# Substitutions in an antibody Fv against bacteriohemerythrin

Target, bacterial bacteriohemerythrin: MQRGSLKIEWDESLMTGNRIIDLQHKYLIDIINELAEAIEAGTAGSVISKIINLLKYYTLWHFEREEQCMERYKCPMAEQNKSAHGKFIETFESFQEEYRQSGGTEDIAMRMYTELTDWLVKHIKKIDMGIEPCIHSYESSKNGND

Starting Fv, numbered sequentially along each chain: VH: EVQLQESGAELMKPGASVKISCKATGYTKSDNEIEWIKQRPGHSLEWIGEIDPDYGVTYYNEKVKGKVTFTADASSNTAYMQLSSLTSEDSAVYYCARSVSSQVYWGQGTTLTVSS VL: DIELTQSPATLSVTPGDSVSLSCRASQSVFFFFHWYQQKSHESPRLLIKYQLFVQSGIPSRFSGSGSGTDFTLSINSVETEDFGVYFCQQFDDLFPTFGGGTKLDIK

In silico complex, binder last:
Amino acid sequence: MQRGSLKIEWDESLMTGNRIIDLQHKYLIDIINELAEAIEAGTAGSVISKIINLLKYYTLWHFEREEQCMERYKCPMAEQNKSAHGKFIETFESFQEEYRQSGGTEDIAMRMYTELTDWLVKHIKKIDMGIEPCIHSYESSKNGND
Amino acid sequence: EVQLQESGAELMKPGASVKISCKATGYTKSDNEIEWIKQRPGHSLEWIGEIDPDYGVTYYNEKVKGKVTFTADASSNTAYMQLSSLTSEDSAVYYCARSVSSQVYWGQGTTLTVSS
Amino acid sequence: DIELTQSPATLSVTPGDSVSLSCRASQSVFFFFHWYQQKSHESPRLLIKYQLFVQSGIPSRFSGSGSGTDFTLSINSVETEDFGVYFCQQFDDLFPTFGGGTKLDIK
Repeated sequence: MQRGSLKIEWDESLMTGNRIIDLQHKYLIDIINELAEAIEAGTAGSVISKIINLLKYYTLWHFEREEQCMERYKCPMAEQNKSAHGKFIETFESFQEEYRQSGGTEDIAMRMYTELTDWLVKHIKKIDMGIEPCIHSYESSKNGND
Repeated sequence: EVQLQESGAELMKPGASVKISCKATGYTKSDNEIEWIKQRPGHSLEWIGEIDPDYGVTYYNEKVKGKVTFTADASSNTAYMQLSSLTSEDSAVYYCARSVSSQVYWGQGTTLTVSS
Repeated sequence: DIELTQSPATLSVTPGDSVSLSCRASQSVFFFFHWYQQKSHESPRLLIKYQLFVQSGIPSRFSGSGSGTDFTLSINSVETEDFGVYFCQQFDDLFPTFGGGTKLDIK
């Protein structure tokens, strides 16, 4: 895989139509792309580990906000989303531990980057795309006599 | 390479209206919003709001409600900011900015002077 | 609105000095925090994203530390091209806000 092709480009296929969720996804993608750049530059494993930890905290923050949104608007995919988030965090933590035990090899960091980006894109397209339709449906039923 | 070119400096009288443009060149995907930022002399930066140039969806800072209107022409990749009922408080440099591929690009700024 | 308070307002130094610029948020902004540099008559320039990522073309003498409410921009061994105004920015909510700036002047 060419180094310049590792970054995720934001485009319309990733837009959920909800401004807050889309901004959070853009920030998450931005941090993921910084990790890719740091790996390609041969950055020291201790610095890569700090970036991975920031990404974990940012992902957890984003997941919490997304879950709260789905719960507030009683979205039908809310439990599926929460379950998917939990499984991803377990996977992320397993990669983190593997990376630490290896002494910070580039191969493990690259594999984690690849797994994270694949999961994120699929998650957005399958689950998060339901958020804005869900909010609209909830608000229409609540304000149906307007 | 992405470049943002803003319209030239404006000298205006109180009560007038002005329209500032921001043309993006270099990158043809325009999914990211164009943001507008105000900077009065000797002051910090103030976020005015943003527009999605493809769909015309806008968000404004509440402090500028009724003062500012954003429009865009997707075919020319140009965003516009109109300020109405100008006062001396509107004298500032106005920047447009855009995030593209993890980079943040800024226009060169448009100086607006409102004076009697 | 989340208020950012930068200190000091002006910092006069000699090239070669090391400096720390402070930015304090009125409430936690986690890592939704950037630093910008603005030289006279120029547009702002992004220096550090998310308090951690020093941008391409920015010298390694620049670094960020802190999180939550207290943030620091450090410049080790200031060079003449570093003089200008530094702004912090938060974007934890829908409306980004900026600090008042710290002017880094030659002594």

All structures and binding outcomes here come from computational prediction, and none has been measured.

## Heavy Tyr59Ser, light Leu52Ile

The first design pairs heavy Tyr59Ser with light Leu52Ile, and predicted affinity decreases. In the starting design, which remains the baseline, heavy Tyr59 (CDR-H2) rests against target Arg19 and light Leu52 (CDR-L2) against target Ile51. The variant has no reliable pose. Losing the ring beside the arginine is plausibly the greater disturbance, but the substitutions are not tested separately.

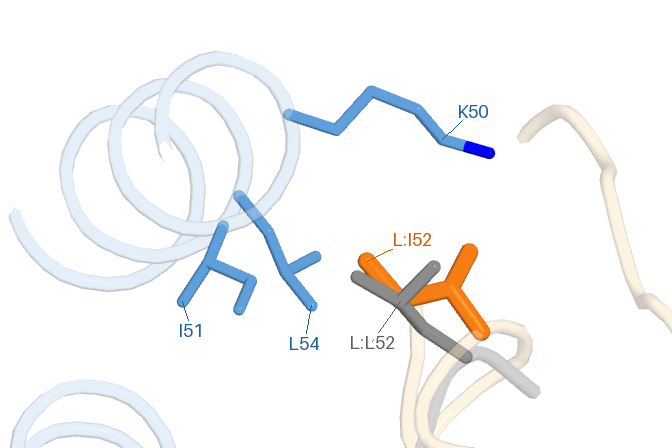
Light Leu52Ile near target Lys50, Ile51 and Leu54, with the old side chain gray, the new one orange and target residues blue. Here and below, any dashes link polar atoms that lie close in one sampled model; the text goes by what most predictions agree on, which may be fewer bonds.

## Heavy Glu33Tyr, light Phe31Tyr, Tyr50Val and Gln55Tyr

Predicted affinity decreases sharply with heavy Glu33Tyr and light Phe31Tyr, Tyr50Val and Gln55Tyr. In the baseline, heavy Glu33 forms a salt bridge with target Lys26, light Phe31 contacts target Leu54, and light Gln55 grazes target Glu34. Light Tyr50 hydrogen-bonds to target Asp30 and lies against target Ile31, a double role valine cannot fill. No dependable pose emerges to show which change matters most.

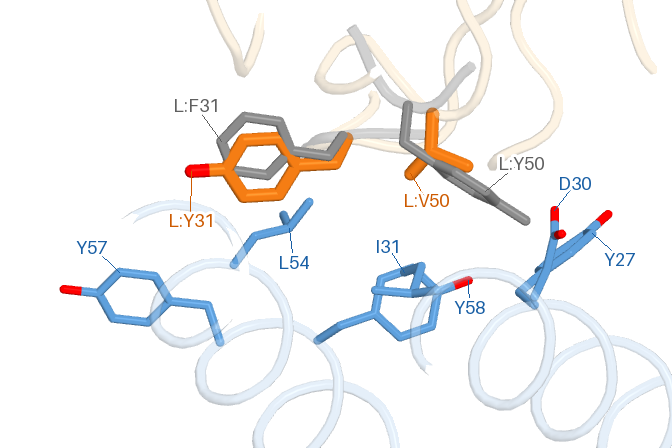
Light Tyr50Val and Phe31Tyr, overlaid on the baseline pose, with target Tyr27, Asp30, Ile31, Leu54, Tyr57 and Tyr58.

## Light Phe30Val, Phe32Ile, Phe53Asn and Phe91Met

Combining light Phe30Val, Phe32Ile, Phe53Asn and Phe91Met decreases predicted affinity. Light Phe30, Phe32 and Phe91 together cover target Tyr27, Tyr57, Tyr58 and Trp61, while light Phe53 meets target Glu34, Ile51 and Leu54. Removing these rings probably strips too much cover from a largely hydrophobic helical face, although the variant's pose is uncertain.

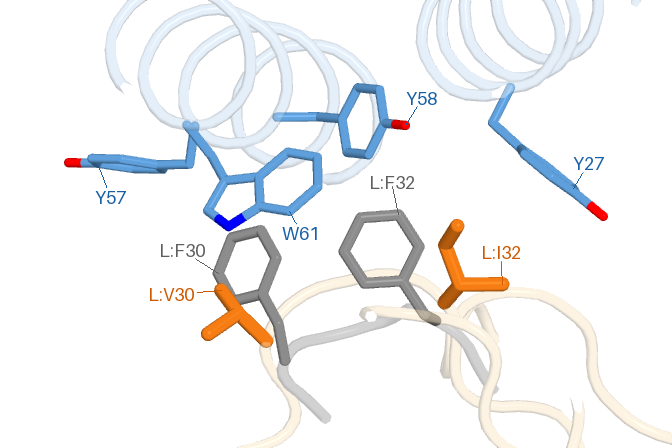
Light Phe32Ile and Phe30Val beside target Tyr27, Tyr57, Tyr58 and Trp61.

## Light Phe30Val and Phe91Thr

With light Phe30Val and Phe91Thr, predicted affinity decreases steeply. Light Phe30 (CDR-L1) normally lies against target Tyr57 and Trp61, and light Phe91 (CDR-L3) against target Tyr27. Short, branched side chains may fail to reach these rings, but the variant cannot be placed with confidence.

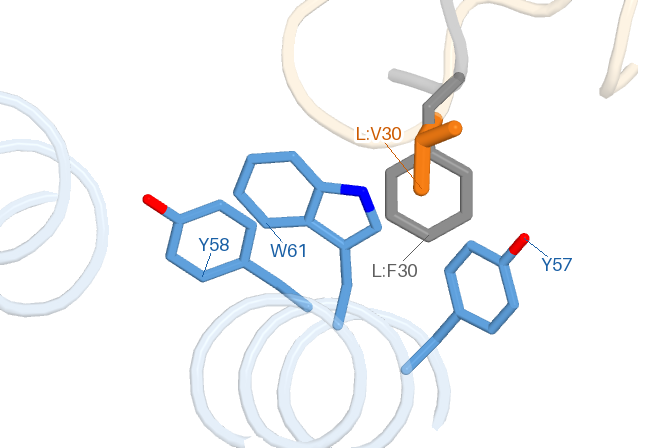
Light Phe30Val with target Tyr57, Tyr58 and Trp61.

## Heavy Asp52Tyr and Ser101Leu

Heavy Asp52Tyr and Ser101Leu increase predicted affinity, and this design becomes the baseline. In CDR-H3, heavy Ser101 only brushes target Glu9, whereas leucine nestles against target Glu9, Trp10, Lys26 and Ile29. This added nonpolar contact is the likelier source of the gain, since heavy position 52 merely trades a faint contact with target Met15 for faint ones with target Leu23 and Lys26.

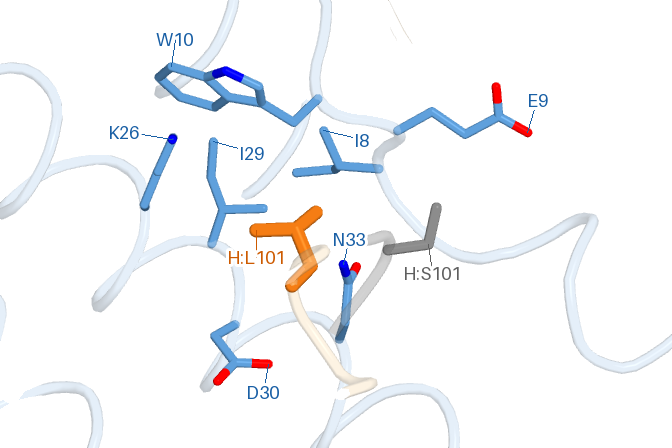
Heavy Ser101Leu, with the old binder overlaid on the new pose, among target Ile8, Glu9, Trp10, Lys26, Ile29, Asp30 and Asn33.

## Heavy Tyr52Asp, light Phe31Pro

Heavy Tyr52Asp with light Phe31Pro leaves predicted affinity essentially unchanged, so the baseline stands. The restored aspartate makes no stable contact. Light Pro31 keeps target Leu54 and reaches target Tyr57, giving up the phenylalanine's packing and backbone hydrogen bond with target Tyr58. Barring offsetting effects, neither ring is essential here, which points to heavy Leu101 as the source of the preceding gain.

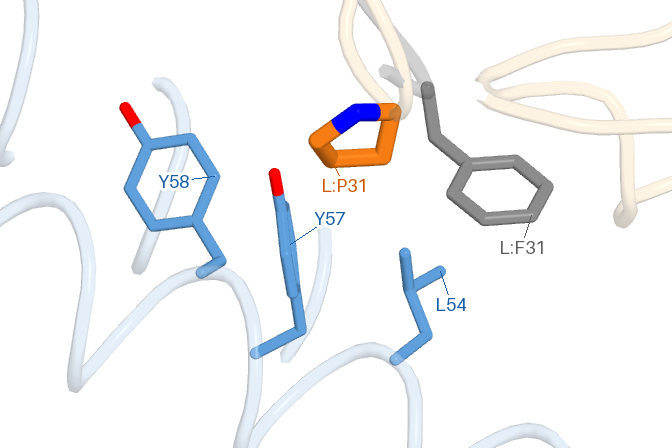
Light Phe31Pro beside target Leu54, Tyr57 and Tyr58.

## Heavy Leu101Lys, light Tyr50Trp

Predicted affinity decreases when heavy Leu101Lys accompanies light Tyr50Trp. Lysine would put a positive charge where leucine contacts target Trp10, Lys26 and Ile29. Tryptophan lacks the hydroxyl that tyrosine can offer target Asp30, and may crowd target Ile31 and Tyr58. Without a trustworthy pose, both explanations remain tentative.

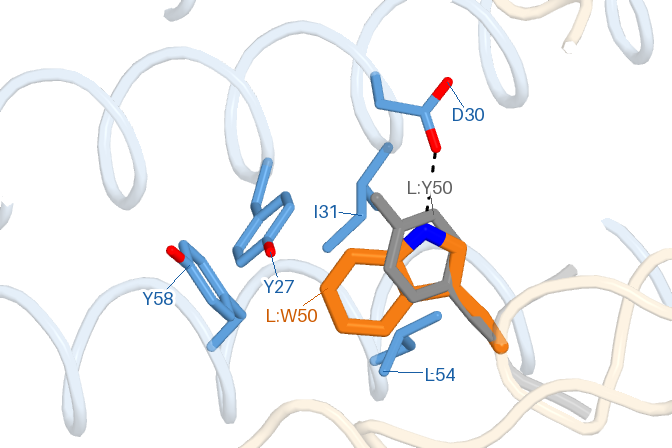
Light Tyr50Trp among target Tyr27, Asp30, Ile31, Leu54 and Tyr58.

## Heavy Ser102Thr, light Phe31Ile, Leu52Ile and Pro96Phe

Heavy Ser102Thr joins light Phe31Ile, Leu52Ile and Pro96Phe, and predicted affinity increases, setting a new baseline. Heavy Thr102 preserves the backbone hydrogen bond to target Asp30. Light Ile31 still contacts target Leu54 and Tyr58, though without the backbone bond, and light Ile52 adds target Leu54 to its contact with target Ile51. Light position 96 stays out of steady contact.

Elsewhere, target Arg19 loses its salt bridge to heavy Glu50 but gains packing from heavy Tyr55 and a hydrogen bond from heavy Tyr59. Light Phe30 also reaches target Tyr58. No single substitution can be credited.

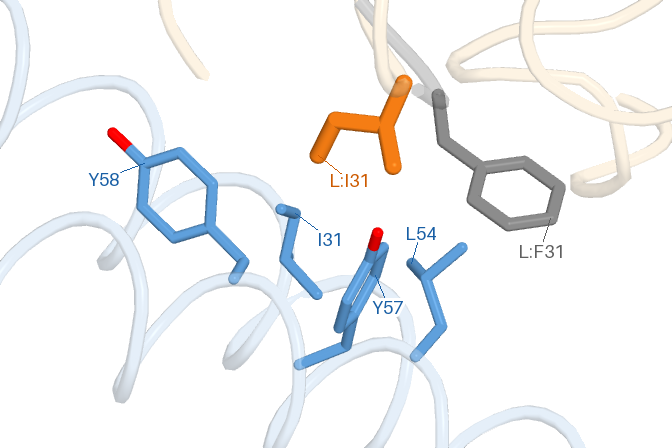
Light Phe31Ile with target Ile31, Leu54, Tyr57 and Tyr58.

## Heavy Tyr52Glu and Leu101Tyr

Introducing heavy Tyr52Glu and Leu101Tyr decreases predicted affinity. Heavy Tyr52 by now rests on target Arg19, a contact glutamate does not keep. Heavy Tyr101 packs only against target Glu9, abandoning target Trp10, Lys26 and Ile29, perhaps because its ring fits the leucine's niche poorly. Heavy Glu50 regains its salt bridge, but heavy Tyr55 loses its hold on target Arg19 and its hydrogen bond to target Asp22.

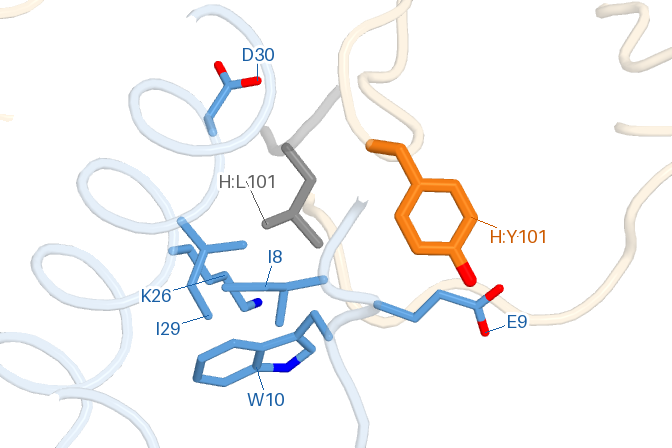
Heavy Leu101Tyr near target Ile8, Glu9, Trp10, Lys26, Ile29 and Asp30.

## Heavy Ser30Thr and Glu33Ile, light Leu94Glu

Predicted affinity increases with heavy Ser30Thr, heavy Glu33Ile and light Leu94Glu, all of which are carried forward. In CDR-L3, light Glu94 turns a marginal contact with target Arg19 into a salt bridge, and heavy Tyr52 gains a hydrogen bond to the same arginine. These may outweigh the salt bridge to target Lys26 that heavy Ile33 gives up. Heavy Thr30, like the serine, only skims target Trp10.

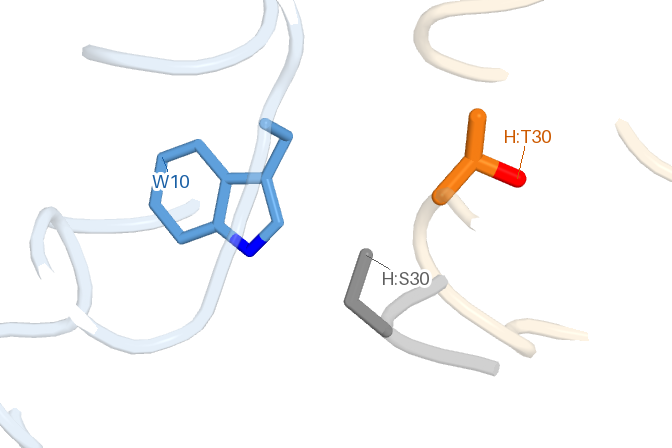
Heavy Ser30Thr beside target Trp10, with the old binder overlaid on the new pose.

## Light Phe53Leu and Phe91Leu

Light Phe53Leu and Phe91Leu produce a large decrease in predicted affinity. Light Leu53 retains target Glu34 and Leu54 but loses target Ile31 and Ile51, while light Leu91 still meets target Tyr27. The binder shifts, and heavy Tyr52 leaves target Arg19 to hydrogen-bond with target Lys26. Either lost ring could underlie the movement.

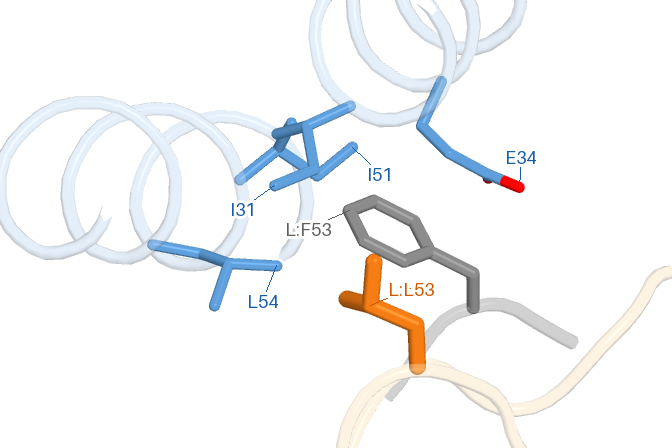
Light Phe53Leu with target Ile31, Glu34, Ile51 and Leu54.

## Heavy Lys29Gly and Tyr55Ser

On making heavy Lys29Gly and Tyr55Ser, predicted affinity decreases markedly. Heavy position 29 has no steady contact before or after. Heavy Tyr55 (CDR-H2), however, covers target Met15, Gly17 and Arg19 and hydrogen-bonds to target Asp22, and serine keeps none of this, the probable cause. Heavy Tyr59 also loses its bond to target Arg19, and heavy Val100 its packing against target Lys26 and Tyr27.

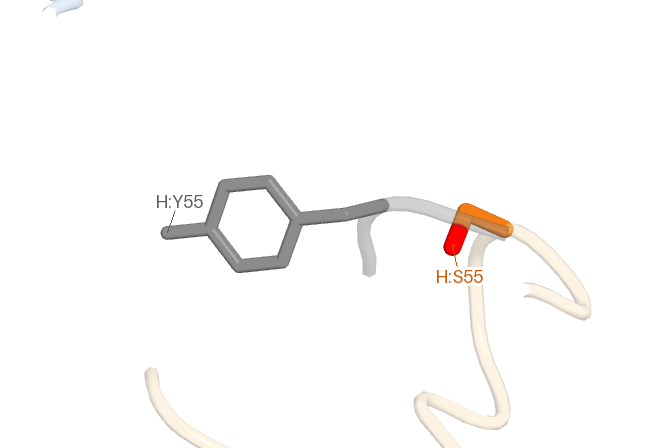
Heavy Tyr55Ser, with the old binder overlaid on the new pose and no target residue close enough to draw.

## Light Phe32Arg and Phe53Asn

A large decrease in predicted affinity follows light Phe32Arg and Phe53Asn. Light Phe32 sits among target Tyr27, Tyr58 and Trp61, and light Phe53 covers target Ile31, Ile51 and Leu54. Charged or polar groups would be costly to bury on these surfaces, which may be why no convincing pose is found.

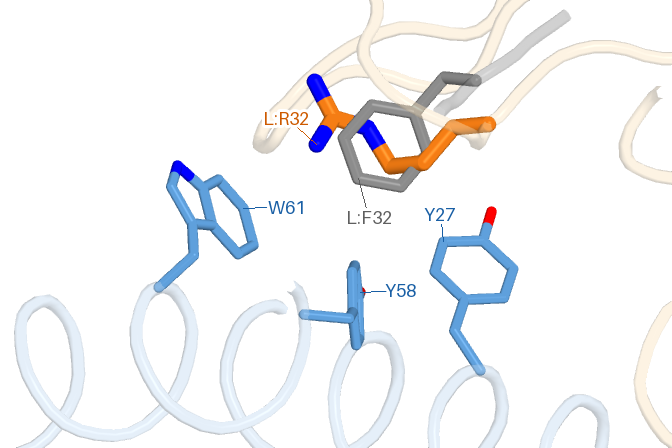
Light Phe32Arg beside target Tyr27, Tyr58 and Trp61.

## Heavy Tyr55Ile, light Phe32Leu

Heavy Tyr55Ile with light Phe32Leu greatly decreases predicted affinity. Light Leu32 keeps the phenylalanine's aromatic partners, but heavy Ile55 contacts only target Glu12 and Met15 and cannot hydrogen-bond to target Asp22. The pose moves, and heavy Tyr52 and Tyr59 lose their hydrogen bonds to target Arg19. Alongside the serine result, this suggests that heavy position 55 needs more than hydrophobic bulk.

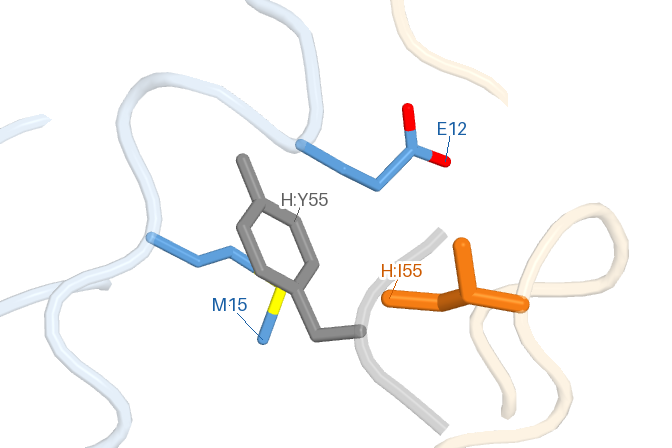
Heavy Tyr55Ile near target Glu12 and Met15, with the old binder overlaid on the new pose.

## Heavy Leu101Ala, light Phe53Gln

Under heavy Leu101Ala and light Phe53Gln, predicted affinity decreases substantially. Alanine is probably too short to fill the space by target Trp10, Lys26 and Ile29, and glutamine would bring a polar amide to the patch around target Leu54. The pose is too uncertain to separate these effects.

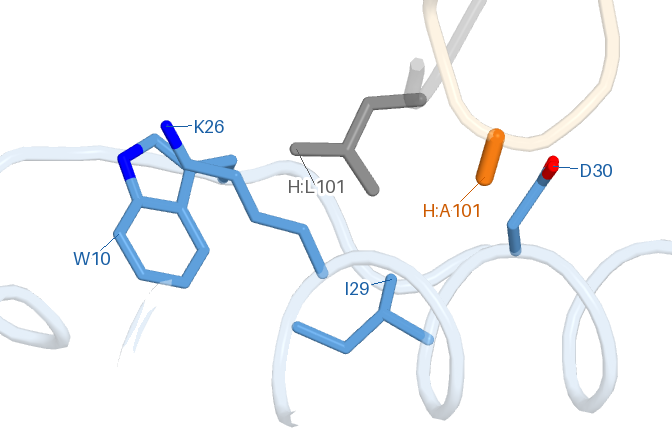
Heavy Leu101Ala, overlaid on the baseline pose, with target Trp10, Lys26, Ile29 and Asp30.

## Heavy Lys29Gly, light Phe53Leu

Pairing heavy Lys29Gly with light Phe53Leu increases predicted affinity, and both are kept. Heavy Gly29 just reaches target Trp10, where lysine made no steady contact. Light Leu53 again loses target Ile31 and Ile51, and light Tyr50 replaces light Ile52 against target Leu54. These contacts do not readily explain the gain. The result does suggest that light Phe91Leu and heavy Tyr55Ser drove the earlier decreases involving these substitutions.

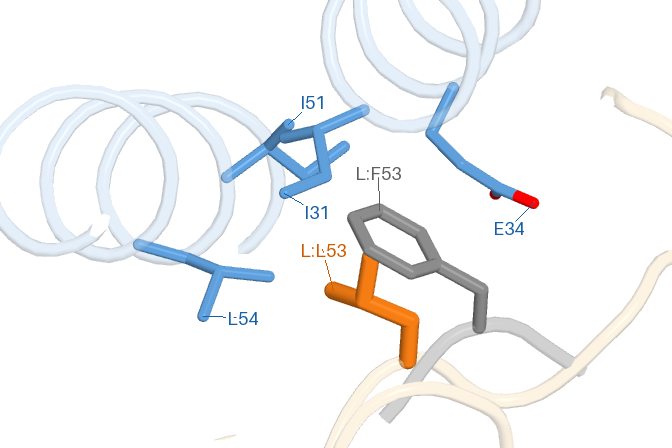
Light Phe53Leu beside target Ile31, Glu34, Ile51 and Leu54.

## What the predictions favor

This last design is the best overall, with a confidently modelled interface and far higher predicted affinity than the start.

Final Fv: VH: EVQLQESGAELMKPGASVKISCKATGYTGTDNIIEWIKQRPGHSLEWIGEIYPDYGVTYYNEKVKGKVTFTADASSNTAYMQLSSLTSEDSAVYYCARSVLTQVYWGQGTTLTVSS VL: DIELTQSPATLSVTPGDSVSLSCRASQSVFIFFHWYQQKSHESPRLLIKYQILVQSGIPSRFSGSGSGTDFTLSINSVETEDFGVYFCQQFDDEFFTFGGGTKLDIK

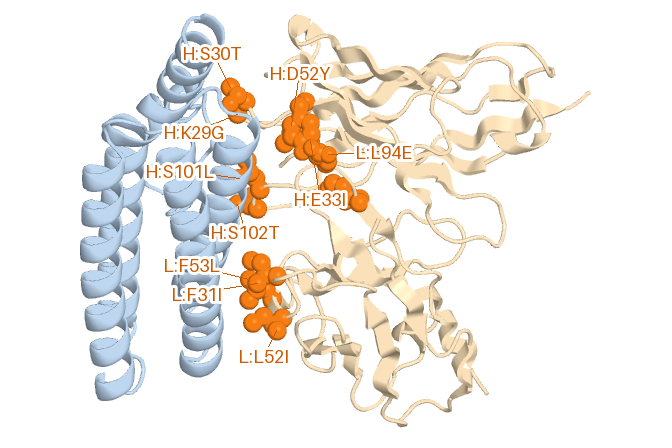
The final complex, with the target pale blue, the binder pale orange and side chains that differ from the start as orange spheres.

On the light chain, the predictions favor phenylalanines at 30, 32 and 91 against target Tyr27, Tyr57, Tyr58 and Trp61. Light positions 31 and 53 accept aliphatic residues near target Leu54. Target Asp30 and Glu34 are met by salt bridges from light framework Lys49, with hydrogen bonds to Asp30 from light Tyr50 and the backbone of heavy Thr102.

On the heavy chain, they favor leucine at 101 against target Trp10, Lys26 and Ile29, and tyrosines at 52, 55 and 59 around target Arg19, with heavy Tyr55 also bonding to target Asp22. Heavy Asp31 pairs with target Lys26 in the final model.

Although the evidence comes from combined substitutions, the predictions argue against polar residues at light 32 or 53, smaller side chains at light 30 or 91, replacing heavy Tyr55 or light Tyr50, and tiny, charged or aromatic residues at heavy 101.